Heavy-chain mutations in an antibody designed against Prp

The target was the ribosomal processing cysteine protease Prp from Bacillota.

Target sequence: MIKVSVSYRGSSILHLSITGHAMSAKRGQDLVCASVSSIATGALNALDRMVSKACDLTLVKGEDALIEIKVLENGNHDVQIILQTVLAQLETIENQYSKYIHIAKQEV

Starting antibody Fv, with each chain numbered sequentially: VH: EVQLVQSGAEVKKPGSSVKVSCKASGYDFILFYIHWVRQAPGQGLEWIGEIDRFYGEINYNQKFKDRATLTVDKSTSTAYMELSSLRSEDTAVYYCARMPSPRRLKILDYIWGQGTLVTVSS VL: DIQMTQSPSSVSASVGDRVTITCKASQGISNDLAWYQQKPGKSPKLLIYAANIRQSGVPSRFSDSGSGTDFTLTISSLQPEDFATYFCQQHNNNPLTFGGGTKVEIK

All structures and outcomes here were computed rather than measured, so real binding may differ.

The first candidate combined heavy Y27L in CDR-H1 with heavy R104F in CDR-H3, and was predicted to bind far more weakly than the starting design. Heavy Tyr27 had only grazed target Lys61, while heavy Arg104 had rested against target Lys53. The mutant could not be placed reliably on the target, so its contacts offered no explanation, and neither mutation could be blamed alone.

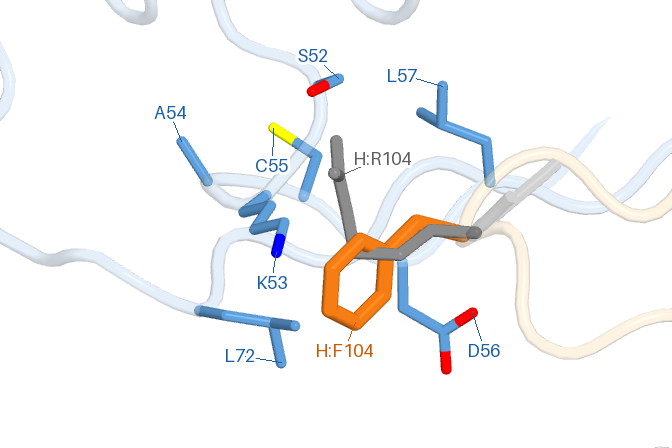
Heavy R104F near target Lys53 and Asp56, with the old side chain in gray, the new one in orange and target residues in blue. In every panel, a dashed line is a polar contact in that particular model; the text follows the consensus of the predictions, so the two can differ.

Pairing heavy L31N in CDR-H1 with heavy I58T in CDR-H2 gave a better predicted binder. Heavy Leu31 had lain against Thr41 and Asn45 on a target helix, whereas Asn31 hydrogen-bonded to target Asn45 through its backbone. The backbone of heavy Phe29 now did the same, and heavy Ile30 settled against target Leu44, although heavy Asp52 lost its salt bridge to target Arg49. Heavy position 58 made no lasting contact before or after. A better seated CDR-H1 was a plausible cause, but the mutations were not tested separately. Both were carried forward.

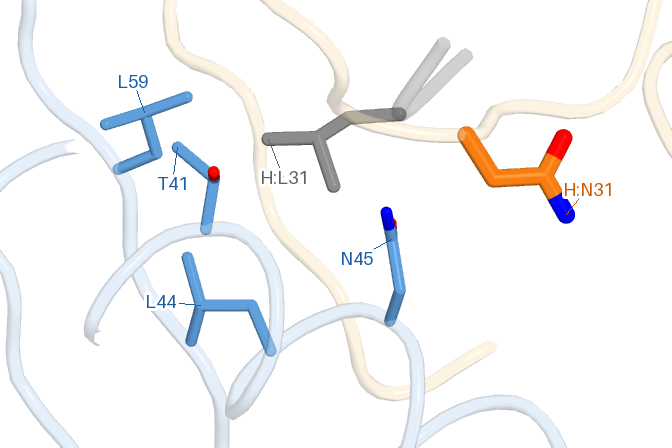
Heavy L31N beside target Thr41, Leu44 and Asn45.

With heavy P102V added in CDR-H3, the antibody was predicted to bind more tightly, and this became the best design so far. The proline had made no stable contact and the valine only brushed target Lys53, while heavy Leu108 lost a backbone hydrogen bond to target Leu59. These changes did not explain the gain, though removing a rigid proline may have let the loop settle differently.

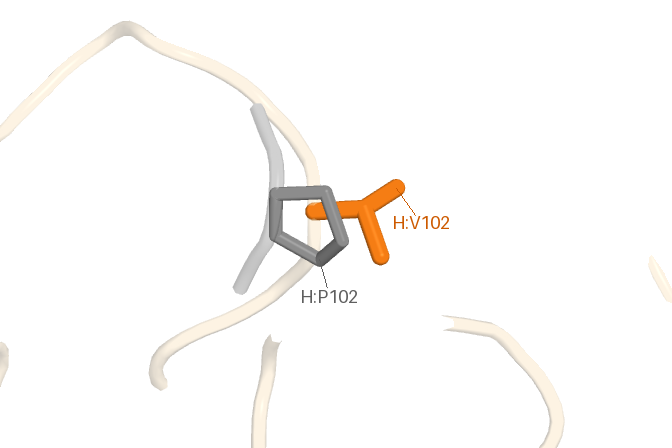
Heavy P102V, with no target residue near enough to be shown.

Heavy R104W produced a far poorer predicted binder. In the best design so far, heavy Arg104 lay against target Lys53 and Leu72, formed a salt bridge with target Asp56 and paired its backbone with that of target Leu57. With tryptophan, no dependable arrangement of the complex emerged. A bulky, neutral ring probably could not stand in for a flexible chain with a charged tip.

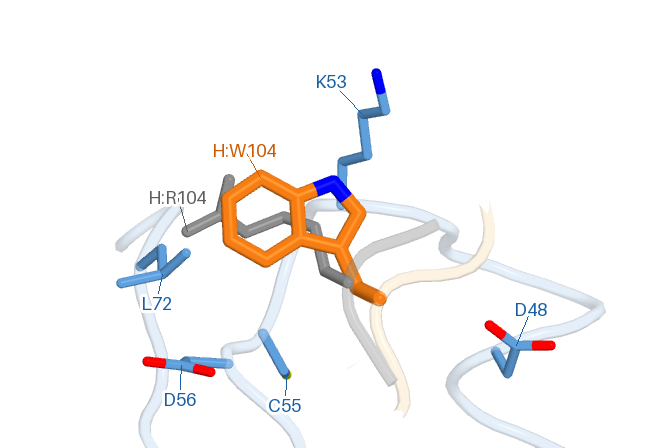
Heavy R104W among target Lys53, Asp56 and Leu72.

Heavy F29H in CDR-H1 left predicted binding about the same and was not kept. Histidine preserved the backbone hydrogen bond to target Asn45 and added contact with target Thr41. A bond made by the main chain can survive a change of side chain, which may be why either ring served.

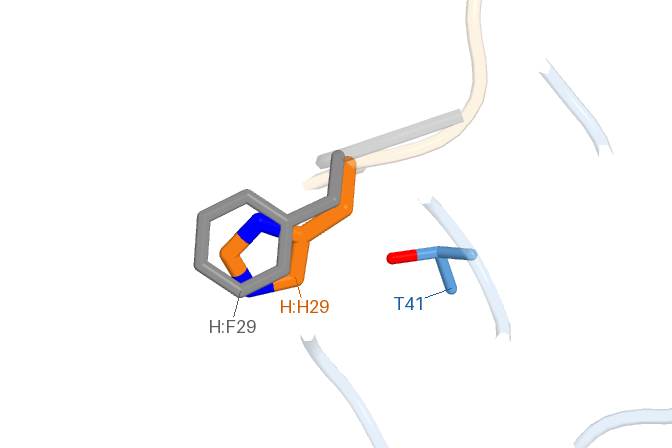
Heavy F29H next to target Thr41.

A candidate carrying heavy R103L and L105I, both in CDR-H3, was predicted to bind much more weakly. Heavy Arg103 had formed a salt bridge with target Asp48, which leucine exchanged for contact with target Lys53. Heavy Ile105 still touched target Asp48 and Leu57 and also reached Leu44. Between them, the unchanged heavy Arg104 lost its hold on target Lys53, Asp56 and Leu57, and heavy Lys106 paired with Asp56 instead. The cost probably came from both the missing charge and the disturbed neighbor, though each mutation's share was unknown.

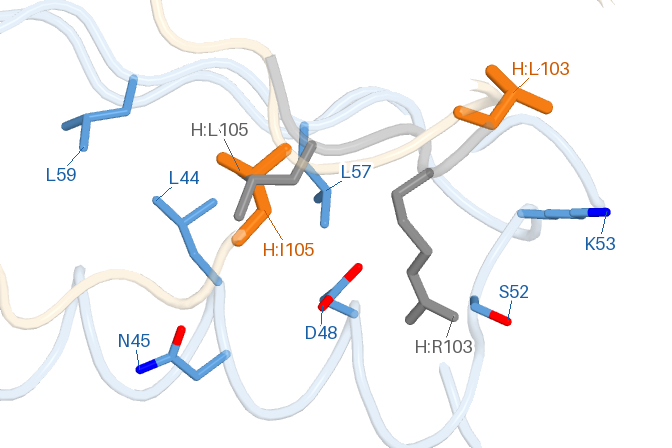
Heavy R103L and L105I with target Leu44, Asp48, Lys53 and Leu57.

Heavy R104M was a much poorer predicted binder than the best design so far. Methionine kept the backbone bond to target Leu57 and lay against target Ser52 and Lys53, but gave up target Leu72 and the salt bridge to Asp56. Heavy Lys106 took over that salt bridge and heavy Leu108 regained its backbone bond to target Leu59, without making up the loss. A long, flexible side chain was apparently not enough without arginine's charged, hydrogen-bonding end.

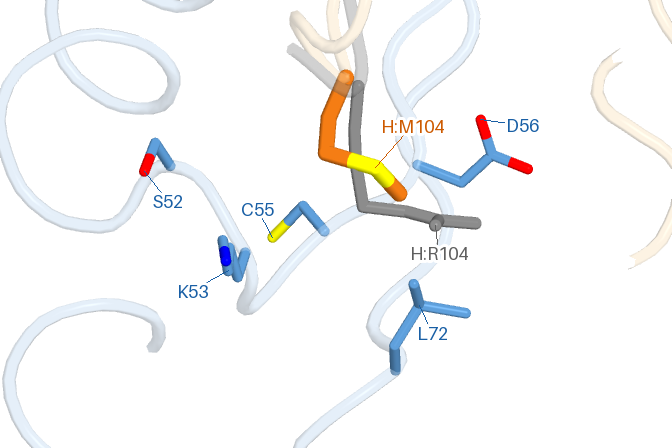
Heavy R104M alongside target Ser52, Lys53, Asp56 and Leu72.

Further along CDR-H3, heavy L108I made no clear difference to predicted binding. Isoleucine touched target Val60 as leucine had, and restored the backbone hydrogen bond to target Leu59, which suggested that this particular bond mattered little. Leucine stayed.

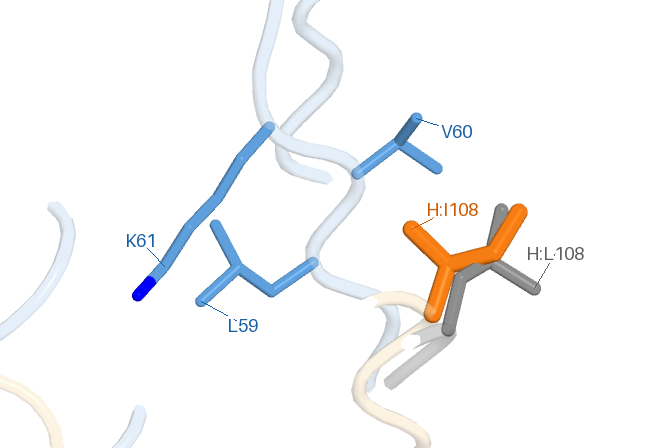
Heavy L108I near target Leu59, Val60 and Lys61.

When heavy F29D and R104T were made together, the antibody was predicted to bind far more weakly. Heavy Phe29 had bonded through its backbone to target Asn45, and heavy Arg104 had engaged target Lys53, Asp56, Leu57 and Leu72. The new complex was too uncertain for its contacts to be read. The result fitted the other losses of Arg104, but the aspartate may have contributed too.

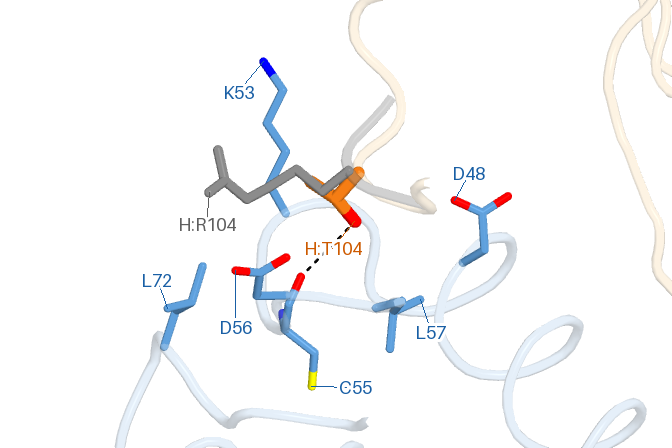
Heavy R104T with target Lys53, Asp56, Leu57 and Leu72.

The candidate with heavy I107N in CDR-H3 was predicted to bind about as tightly as the best design so far. Both side chains only skimmed target Leu59, perhaps too lightly for polarity to matter. Heavy Arg98 no longer sat near the similarly charged target Lys61, but this brought no evident benefit, and the mutation was dropped.

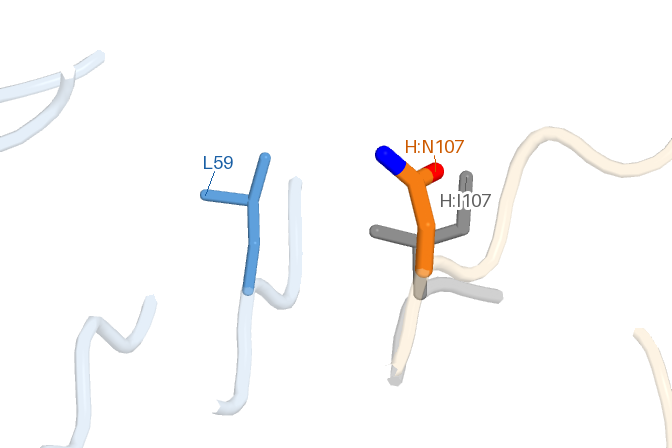
Heavy I107N beside target Leu59.

Heavy I30W in CDR-H1 gave a poorer predicted binder. Isoleucine had fitted against target Thr41, Leu44 and Leu59, and tryptophan traded Leu44 for Lys61. Heavy Phe29 and Asn31 lost their backbone bonds to target Asn45, although heavy Leu108 recovered its bond to target Leu59. The large ring probably pushed CDR-H1 out of position on the helix.

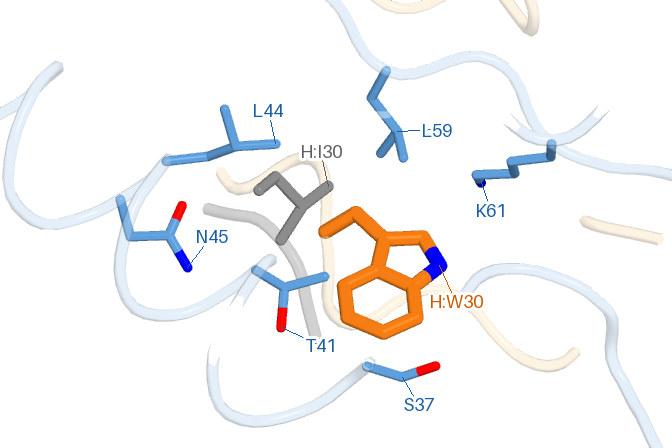
Heavy I30W among target Thr41, Leu44, Asn45, Leu59 and Lys61.

Together, heavy D28S in CDR-H1 and heavy L108G left predicted binding essentially unchanged. Serine gave up a salt bridge with target Lys61, and glycine lost the contact with target Val60. Either these interactions were worth little, or their loss was offset as heavy Arg98 and target Lys61, both positive, moved apart. Neither mutation was kept.

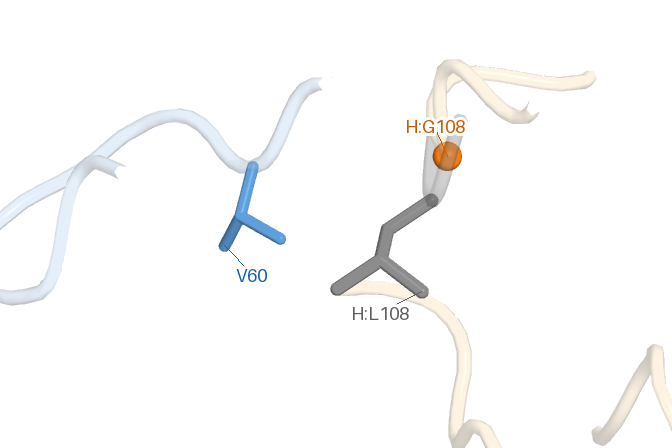
Heavy L108G next to target Val60.

Heavy K106R in CDR-H3 was neither a better nor a poorer predicted binder, and was set aside. Lysine and arginine made the same backbone hydrogen bonds with Leu57 and Leu59 on a target strand. This main-chain pairing seemed indifferent to which positive side chain was attached.

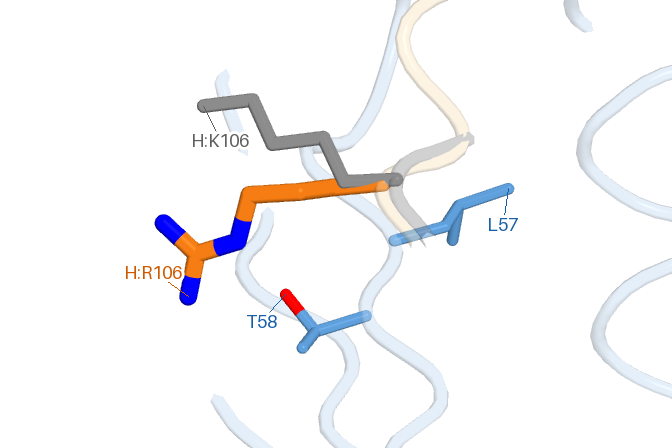
Heavy K106R alongside target Leu57 and Thr58.

With heavy R104N, the antibody was predicted to bind more weakly. Asparagine kept the backbone pairing with target Leu57 but lost the salt bridge to target Asp56 and the packing against target Lys53 and Leu72. It added a hydrogen bond to the backbone of target Cys55, which may explain why it cost less than methionine or tryptophan.

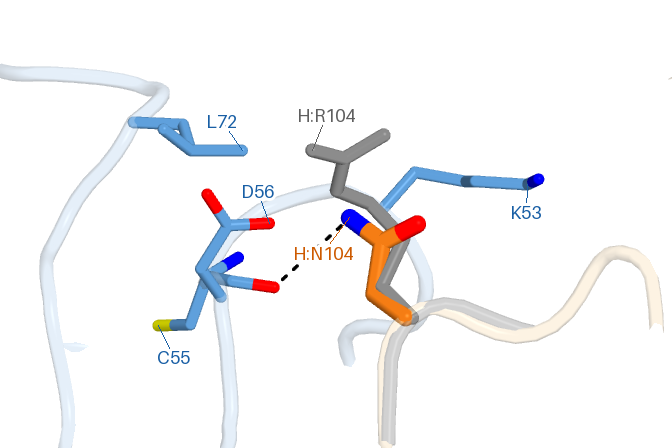
Heavy R104N near target Lys53, Cys55, Asp56 and Leu72.

Heavy L108N yielded a better predicted binder and was carried forward. Asparagine still leaned on target Val60, and its amide made a hydrogen bond to the backbone of target Lys61. The neighboring heavy Asp109 also came to rest against that lysine. Leucine, isoleucine and glycine cannot form a side-chain hydrogen bond, so this polar contact was a likely source of the gain.

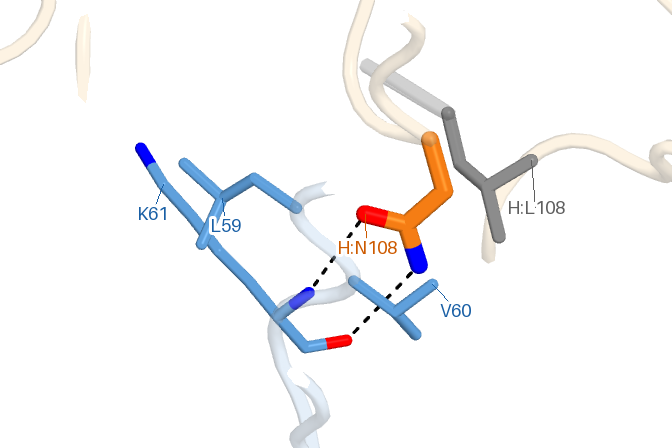
Heavy L108N with target Leu59, Val60 and Lys61.

In CDR-H2, heavy E57S had no appreciable effect on predicted binding and was not retained. The glutamate had formed a salt bridge with target Arg49 in the starting design but hardly reached it in the best design so far. Serine made no consistent contact, and presumably there was little left to lose.

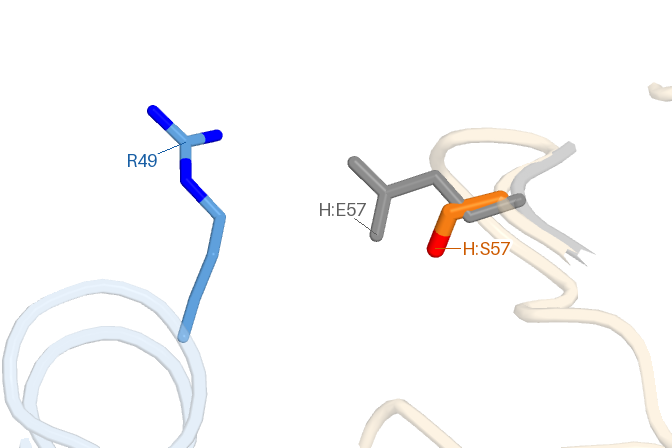
Heavy E57S and target Arg49.

Heavy K106R, now tried alongside heavy Asn108, was again predicted to bind about as tightly as the best design so far. The backbone bonds to target Leu57 and Leu59 persisted, and an added contact between heavy Leu105 and target Leu44 brought no clear advantage. Lysine stayed.

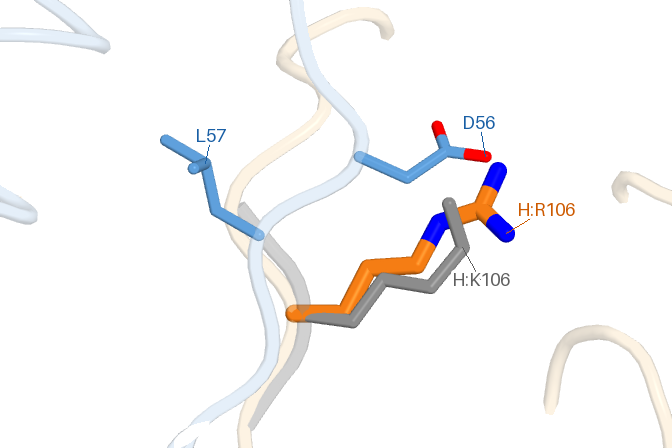
Heavy K106R beside target Asp56 and Leu57.

The best design overall carried heavy L31N, I58T, P102V and L108N. It was predicted to bind far more tightly than the starting design, through a confidently modelled interface.

Its sequence: VH: EVQLVQSGAEVKKPGSSVKVSCKASGYDFINFYIHWVRQAPGQGLEWIGEIDRFYGETNYNQKFKDRATLTVDKSTSTAYMELSSLRSEDTAVYYCARMPSVRRLKINDYIWGQGTLVTVSS VL: DIQMTQSPSSVSASVGDRVTITCKASQGISNDLAWYQQKPGKSPKLLIYAANIRQSGVPSRFSDSGSGTDFTLTISSLQPEDFATYFCQQHNNNPLTFGGGTKVEIK

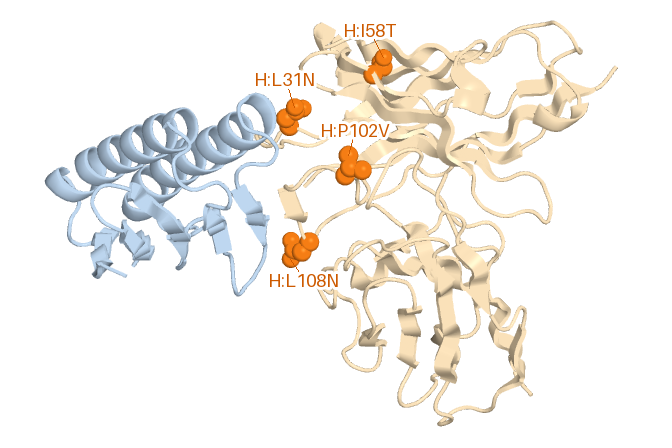
The whole final complex, with the target in pale blue, the antibody in pale orange and the side chains that differ from the start as orange spheres.

Against Prp, the predictions favored an interface carried by the heavy chain, with CDR-H3 running along the target strand and CDR-H1 seated on the helix. The clearest preference was for arginine at heavy 104, where it combined packing, backbone pairing and a salt bridge to target Asp56. Heavy Arg103, facing target Asp48, and Leu105 were best left alone, though they were only changed together. Heavy 106 paired through its backbone and accepted lysine or arginine. Heavy 108 did best with a small amide that could reach the backbone of target Lys61, and valine was preferred to proline at heavy 102.

In CDR-H1, the predictions favored a medium-sized hydrophobic residue at heavy 30 and backbone hydrogen bonds from heavy 29 and 31 to target Asn45, an arrangement that arrived with heavy Asn31 and Thr58 together. Heavy 28, 57 and 107 tolerated the replacements tried. The changes to avoid were replacing heavy Arg104, disturbing the residues on either side of it, and putting a bulky ring at heavy 30.